The target is a CinA family protein from Alteromonadaceae.

Target sequence: MTYLKENTKTALESIAQFCIEKELSVSCAESCTAGGIAYALTEIEGASSWFKESYVTYANSAKMHLVYVDEEILNKHGAVSEQTVVAMVKGCCARAAADIGISVSGIAGPGGGSEEKPVGTVWFAWSVAGEVVTAKQIFPGDRTAVRQAAIDFAITELAQQLIRR

Starting nanobody, numbered sequentially along the chain: QVQLQESGGGLVQPGGSLRLSCAASGSISSINIMGWYRQPPGKQREWVATIIRSGNTNYADSVKGRFAISRDNAKNTVYLQMNDLKPEDTAVYYCNAFEGYSTSWGQGTQVTVSS

A model of the two together, with the target as the first chain:
């Protein structure tokens, strides 16, 4: 069970209220978080009214197959890149018929890092009404800490973007 | 980067039909995802319909069964057939294309459904 910070719980309530009031839906494409974002989003009672489906795109082939990421993007930029999370979020919204999307791809460790992309590197994308915002974070700690931080960041940042709308 | 131009908007009575066209400046055969969005007066832009390269389509609940998206790769054009139009369909309609990691938007076409 992912432990949610108090700020993350508040963000979830804000997202749910926004989606219910605006009659909007959310989906996500998750690599390193492995469904943890979807798990957190569904913590809110009644989430089935605005969250229908999501995609765990753990392998590169799943990114291509499930959310339509071009192989060229993965070959050129790697799975952990701005270009890949942008493609992931657009694909998941298209497939899920979702108004809002979240995508996450990163290196939770202990291996898989490089000098350019050290362990803890996580790229994010959010799509709202077809406009995409991205972010990169380098989280400290072990595999579990990186994955939990990524879940918290993805959710709290979405809530902030929705408040500004 | 592909440039998009919408056309076919106008004034129509409730229950009427319009077909919107989105002409691209180049080939659309390689474009993964194309779609339509709309911005009603005084409201935020909202998603309407999507078509992916394979031909699969999805629709917002508010238009499902009334609207149909299609693409003609030979003409580099995406269409939105809008039937049984309602006053709440009044909006500026925007075409959108996503290729690789880049998004392109058209300038929009006005659809007004008089009640």
């Amino acid at each position: 069970m992912t432990y949610l910070k108090e700020n993350t719980k508040t963000a979830l309530e804000s997202i749910a209220q926004f989606c219910i009031e605006k009659e909007l839906s959310v989906s996500c494409a998750e690599s390193c978080t492995a469904g943890g974002i979807a798990y957190a989003l569904t913590e809110i009672e009644g989430a089935s009214s605005w969250f229908k489906e999501s995609y765990v795109t753990y392998a590169n082939s799943a990114k291509m197959h499930l959310v339509y990421v071009d192989e060229e993007i993965l070959n050129k930029h790697g799975a952990v890149s701005e270009q890949t999370v942008v493609a992931m979020v657009k694909g998941c919204c298209a497939r899920a018929a979702a108004d809002i999307g979240i995508s996450v791809s990163g290196i939770a460790g202990p291996g898989g890092g490089s000098e350019e992309k050290p362990v803890g590197t996580v790229w994010f994308a959010w799509s709202v009404a077809g406009e995409v915002v991205t972010a990169k974070q380098i989280f400290p700690g072990d595999r579990t800490a990186v994955r939990q931080a990524a879940i918290d960041f993805a959710i709290t940042e979405l809530a902030q973007q929705l408040i500004r709308r | 980067q592909v440039q998009l131009q919408e056309s076919g908007g106008g004034l129509v009575q409730p229950g009427g039909s319009l077909r919107l066209s989105c002409a691209a400046s180049g080939s659309i055969s390689s474009i993964n995802i194309m779609g339509w969005y709309r911005q009603p007066p005084g409201k935020q832009r909202e998603w309407v319909a999507t078509i992916i390269r394979s031909g699969n389509t999805n629709y917002a609940d508010s238009v499902k069964g009334r609207f149909a998206i299609s693409r003609d790769n030979a003409k580099n054009t995406v269409y939105l057939q809008m039937n049984d139009l309602k006053p709440e369909d009044t909006a500026v309609y925007y075409c959108n294309a996503f290729e690789g990691y880049s998004t392109s938007w058209g300038q929009g076409t006005q659809v007004t459904v008089s009640s």

All structures and binding outcomes here are computed predictions, not laboratory measurements.

## Variant 1: position 53

Problem: What does Arg53→Leu, in the binder's CDR2, do to predicted binding?

Solution: It weakens it greatly. Arg53 forms a salt bridge with Asp70 on a target loop. Leucine cannot pair with that charge, which may explain why no reliable complex emerges.

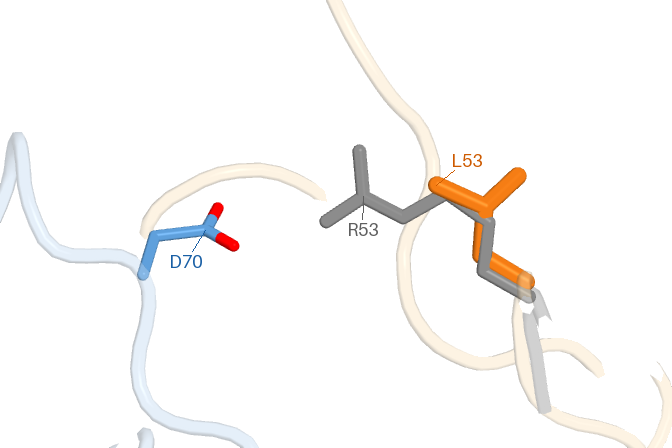
Arg53→Leu beside Asp70, with the old side chain gray, the new one orange and target residues blue. The close-ups each come from a single predicted structure, whose polar contacts are dashed; the text goes by what most predictions agree on, which may be fewer bonds.

## Variant 2: position 103

Problem: Is Thr103→Ala, in CDR3, expected to enhance or reduce affinity?

Solution: It is expected to reduce it sharply. Thr103 only grazes the target's Lys90, yet with alanine the binder has no dependable placement. So slight a contact does not explain the loss.

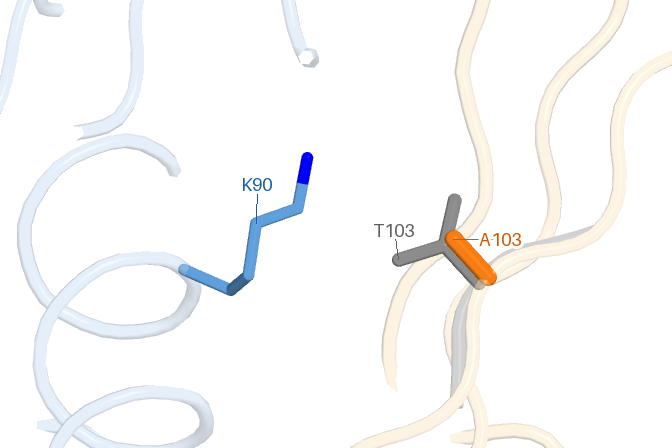
Thr103→Ala with target Lys90.

## Variant 3: position 101

Problem: Does Tyr101→Arg, in CDR3, sacrifice predicted binding strength?

Solution: Yes, heavily. The tyrosine rests against the target's helical residues Ile73 and Gln83, and the variant finds no convincing fit. A flexible, charged chain probably substitutes poorly for the flat ring.

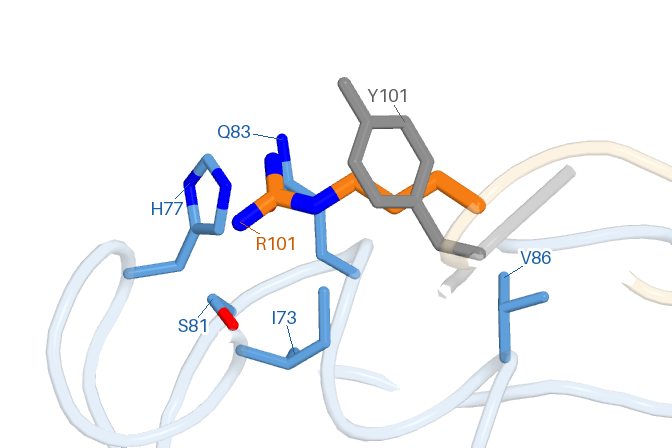
Tyr101→Arg with target Ile73, Gln83 and Val86.

## Variant 4: position 54

Problem: With Ser54→Asn in CDR2, would modelled binding suffer?

Solution: No, it would improve. Serine has no consistent contact, while asparagine brushes the target's Tyr68, and binder Ile52 now also meets target Ala94. CDR2 may be sitting more snugly. This variant becomes the current lead.

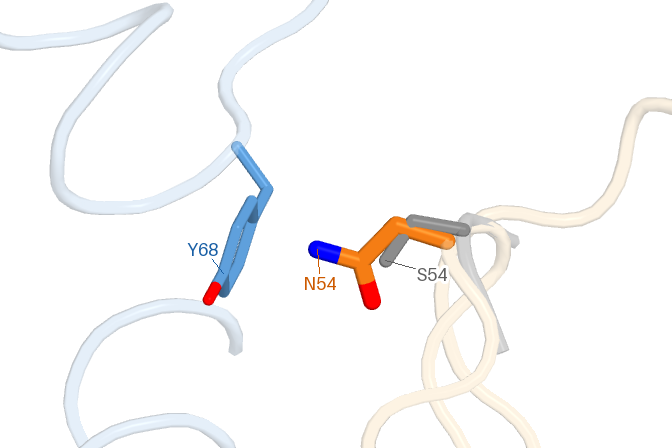
Ser54→Asn with target Tyr68.

## Variant 5: position 50

Problem: True or false: with Thr50→Arg in CDR2, predicted binding falls below the current lead's.

Solution: True. Threonine lies against the target's Ala94. Arginine instead forms a salt bridge with target Glu53 and a hydrogen bond to the backbone of target Arg95, but presses close to that residue's positive charge. The binder sits differently, suggesting that bulk and repulsion outweigh the new bonds.

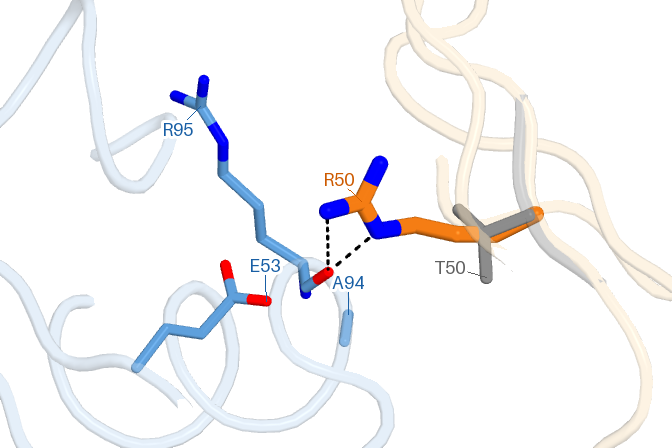
Thr50→Arg with target Glu53, Ala94 and Arg95.

## Variant 6: position 101

Problem: What does Tyr101→Arg do to predicted binding now that the binder has Asn54?

Solution: It weakens it severely. Again the ring that covers target Ile73 and Gln83 is gone, and no trustworthy complex forms.

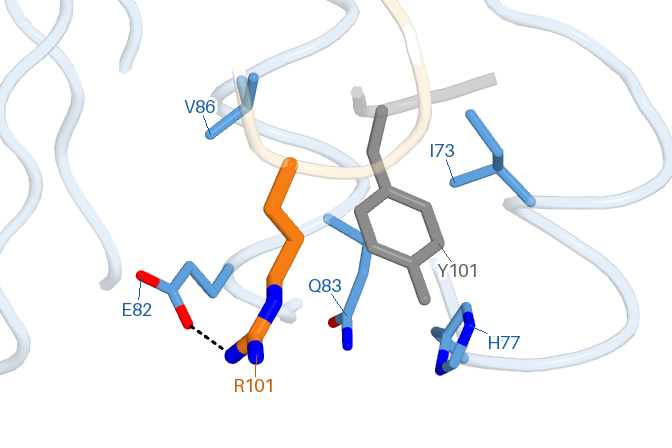
Tyr101→Arg with target Ile73, His77 and Gln83.

## Variant 7: position 58

Problem: Is Asn58→Ser, in CDR2, expected to enhance or reduce affinity?

Solution: It is expected to reduce it. Asparagine hydrogen-bonds to the target backbone at Ala94 and Arg95 and leans on Ala97. Serine, apparently too short for both bonds, loses the one to Arg95. Binder Tyr101 also slips off target Ile73.

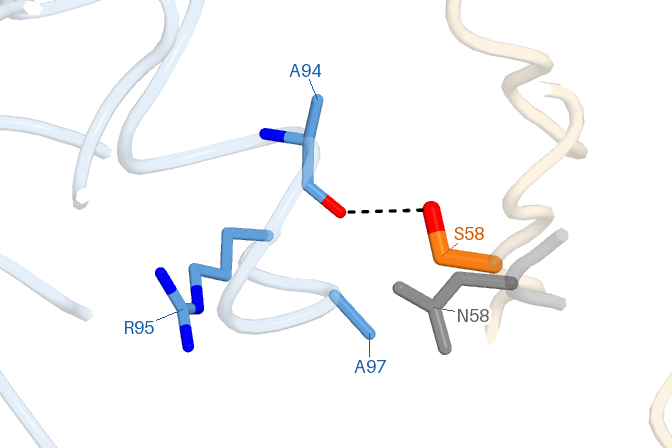
Asn58→Ser with target Ala94, Arg95 and Ala97.

## Variant 8: position 33

Problem: Does Ile33→Gln, in CDR1, sacrifice predicted binding strength?

Solution: Yes, a great deal. Isoleucine sits against Lys90 and Ala94 on a target helix, and with glutamine the binder's placement is uncertain. Lysine's hydrocarbon stem and alanine's methyl group probably prefer a nonpolar partner.

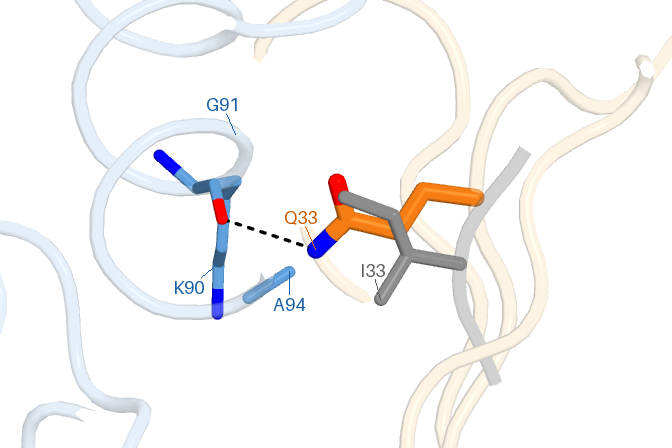
Ile33→Gln with target Lys90, Gly91 and Ala94.

## Variant 9: position 58

Problem: With Asn58→Tyr, would modelled binding suffer?

Solution: Yes, badly. Tyrosine hydrogen-bonds to target Tyr68 and lies against Ala94 and Arg95, but forfeits both backbone bonds. Binder Asn32 loses its bond to target Asp70, and binder Ile33 and Ile52 leave Ala94, although binder Tyr101 gains target Val86. The ring seems too large here.

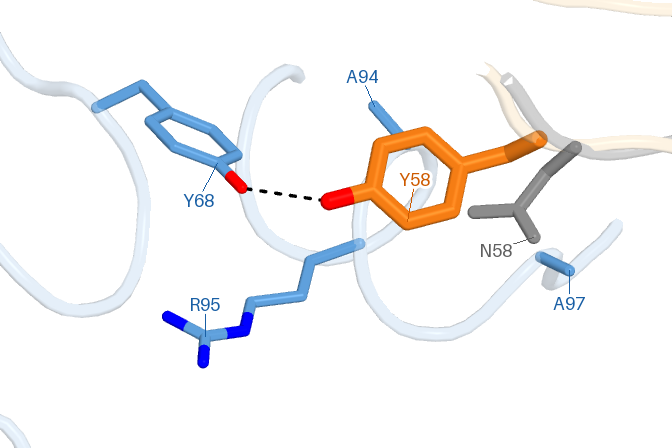
Asn58→Tyr with target Tyr68, Ala94, Arg95 and Ala97.

## Variant 10: position 99

Problem: True or false: with Glu99→Lys in CDR3, predicted binding falls below the current lead's.

Solution: False; it is predicted to bind better. Neither residue touches the target consistently, so contacts do not explain the gain, though the charge reversal could act indirectly. The current lead now carries Ser54→Asn/Glu99→Lys.

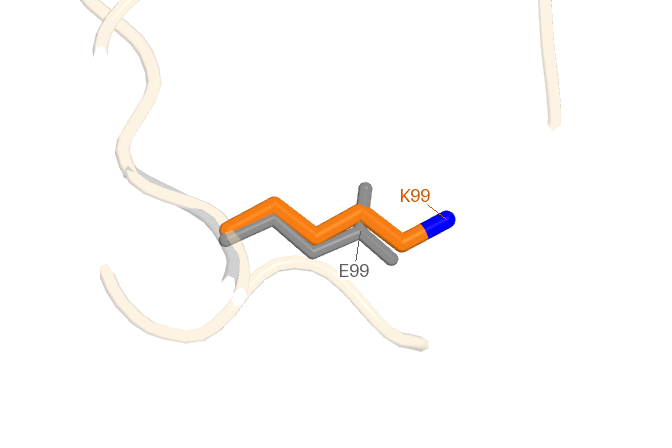
Glu99→Lys, with no target residue near enough to draw.

## Variant 11: position 98

Problem: What does Phe98→Leu, in CDR3, do to predicted binding?

Solution: Nothing notable; it holds steady. Phenylalanine spans the target's Val86, Ala87 and Lys90, while leucine reaches only Lys90. New hydrogen bonds may compensate, from binder Asn96 to Lys90 and from binder Gln44 to the backbone of target Arg165. The current lead keeps Phe98.

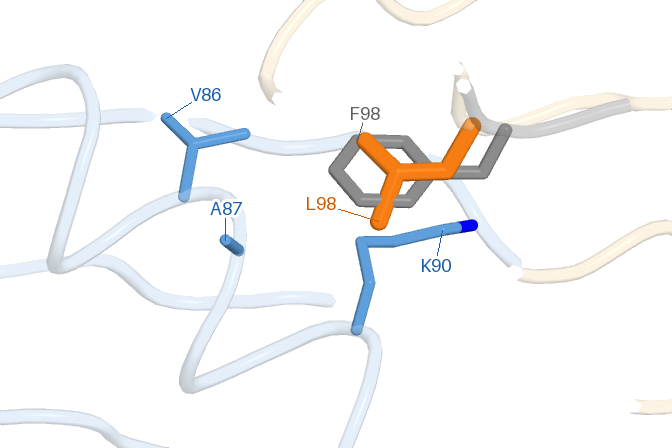
Phe98→Leu with target Val86, Ala87 and Lys90.

## Variant 12: position 33

Problem: Is Ile33→Phe expected to enhance or reduce affinity?

Solution: It is expected to enhance it. Phenylalanine keeps the target's Lys90 and Ala94 and adds Tyr68 and Gly91, although binder Thr50 eases away from Ala94. Glycine has no side chain, which plausibly leaves room for a flat, nonpolar ring. Phe33 joins the current lead.

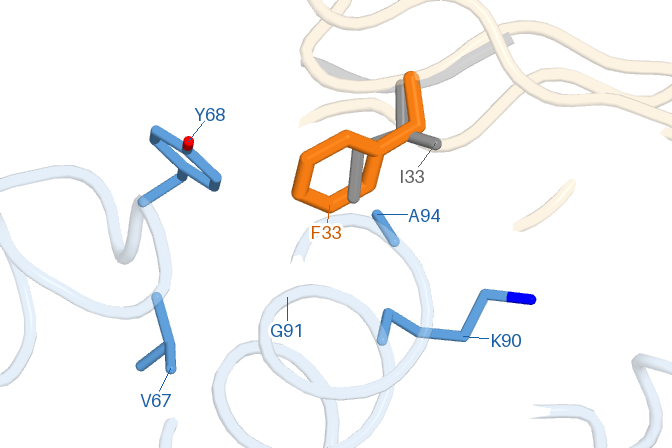
Ile33→Phe with target Tyr68, Lys90, Gly91 and Ala94.

## Variant 13: position 33

Problem: Does Phe33→Tyr sacrifice predicted binding strength?

Solution: Yes. The ring meets the same four target residues, but two hydrogen bonds to the target backbone disappear: binder Asn32 to Tyr68 and binder Asn58 to Arg95. The added hydroxyl may nudge the neighboring loops out of place.

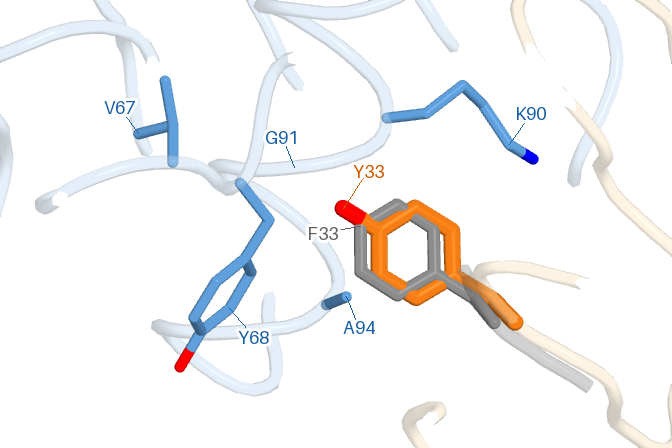
Phe33→Tyr with target Tyr68, Lys90, Gly91 and Ala94.

## Variant 14: position 101

Problem: With Tyr101→Ala, would modelled binding suffer?

Solution: Yes, severely, and no reliable complex emerges. A methyl group is unlikely to cover target Ile73 and Gln83 as tyrosine does. Since alanine is uncharged, losing the ring may be enough to explain arginine's result too.

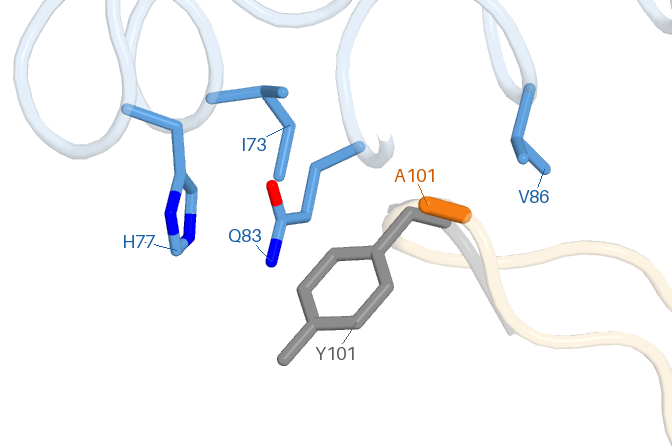
Tyr101→Ala with target Ile73, Gln83 and Val86.

## Variant 15: position 50

Problem: True or false: with Thr50→Ser, predicted binding falls below the current lead's.

Solution: True, by a wide margin. Both residues merely skim target Ala94, and binder Tyr101 even gains target Val86, so contacts do not account for the drop. Threonine's methyl group may help support the binder's own shape.

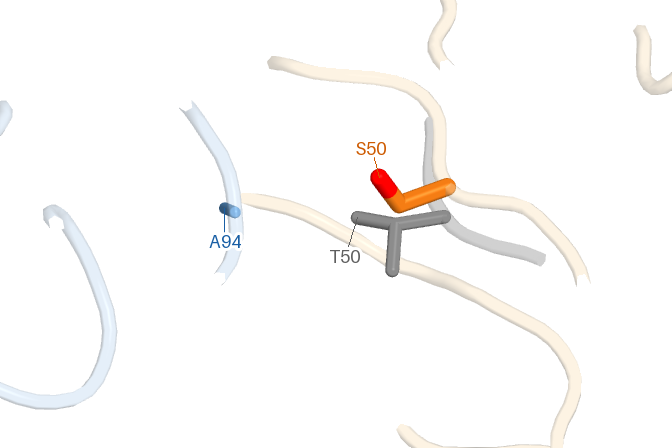
Thr50→Ser with target Ala94.

## Variant 16: position 101

Problem: What does Tyr101→Arg do to predicted binding with Lys99 and Phe33 in the binder?

Solution: It weakens it greatly, again leaving no credible fit. Gains elsewhere evidently cannot replace the tyrosine's hold on target Ile73 and Gln83.

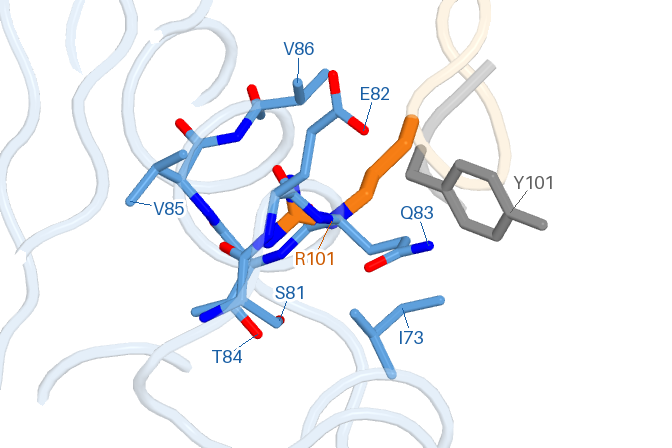
Tyr101→Arg with target Ile73, Gln83 and Val86.

## Variant 17: position 58

Problem: Is Asn58→Tyr expected to enhance or reduce affinity in the current lead?

Solution: It is expected to reduce it sharply. Tyrosine again trades the bonds to the target's Ala94 and Arg95 backbone for one to Tyr68. Binder Ile52 leaves Ala94, and binder Gln44 no longer rests on target Arg165. As with serine, the lost backbone bonding likely matters.

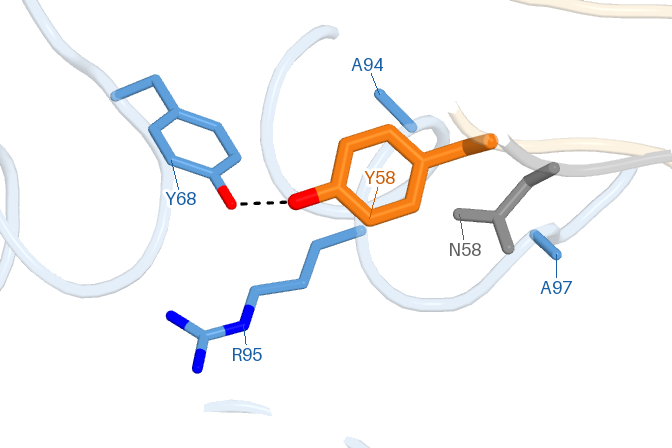
Asn58→Tyr with target Tyr68, Ala94 and Arg95.

## Variant 18: position 103

Problem: Does Thr103→Asp sacrifice predicted binding strength?

Solution: No, it is preserved. Aspartate turns a glancing contact with target Lys90 into a salt bridge, perhaps repaying only the cost of shedding water. Given alanine's result, a polar side chain may be what counts. The current lead keeps Thr103.

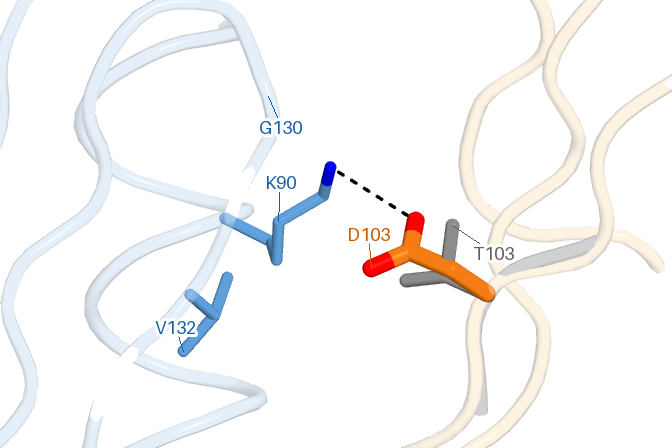
Thr103→Asp with target Lys90, Gly130 and Val132.

## What the predictions favor

The best design carries Ile33→Phe/Ser54→Asn/Glu99→Lys. It is predicted to bind far better than the starting nanobody, with a confidently modelled interface.

Final sequence: QVQLQESGGGLVQPGGSLRLSCAASGSISSINFMGWYRQPPGKQREWVATIIRNGNTNYADSVKGRFAISRDNAKNTVYLQMNDLKPEDTAVYYCNAFKGYSTSWGQGTQVTVSS

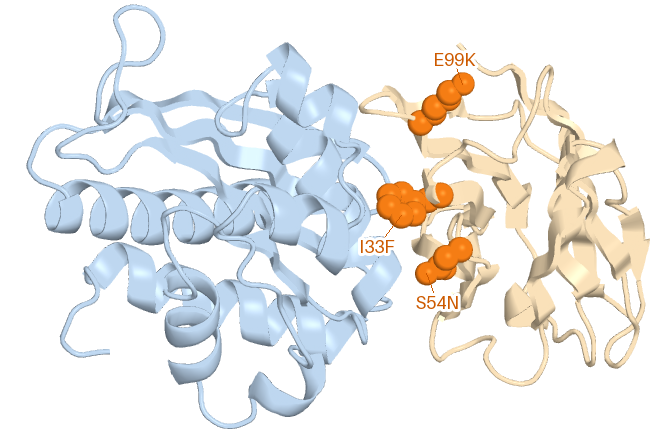
The final complex, with the target pale blue, the binder pale orange and the changed side chains as orange spheres.

The predictions favor nonpolar cover for the target helix running through Val86 to Ala94. Binder position 33 does best with phenylalanine, which also reaches target Tyr68, while position 98 accepts phenylalanine or leucine. Binder Tyr101 supplies a ring for target Ile73 and Gln83.

Around this patch, they favor well-matched polar groups: binder Arg53 opposite target Asp70, and binder Asn58 along the backbone of target Ala94 and Arg95. The binder also does well with Thr50, Asn54, Lys99, and threonine or aspartate at 103, though contacts explain these preferences less fully.

Other contacts persist but are untested. Binder Asn32 bonds to target Tyr68 and Asp70, and binder Ile52 lies on Tyr68 and Ala94. In the framework, Tyr37, Gln44, Arg45, Trp47 and Trp105 together meet the target's Ala97, Ala129, Gly130, Glu131 and Arg165.

The predictions discourage polar groups at binder position 33, removing the ring at 101 or the charge at 53, alanine at 103, and either shrinking or enlarging the side chains at 50 and 58. An added salt bridge or hydrogen bond is not enough by itself to improve predicted binding.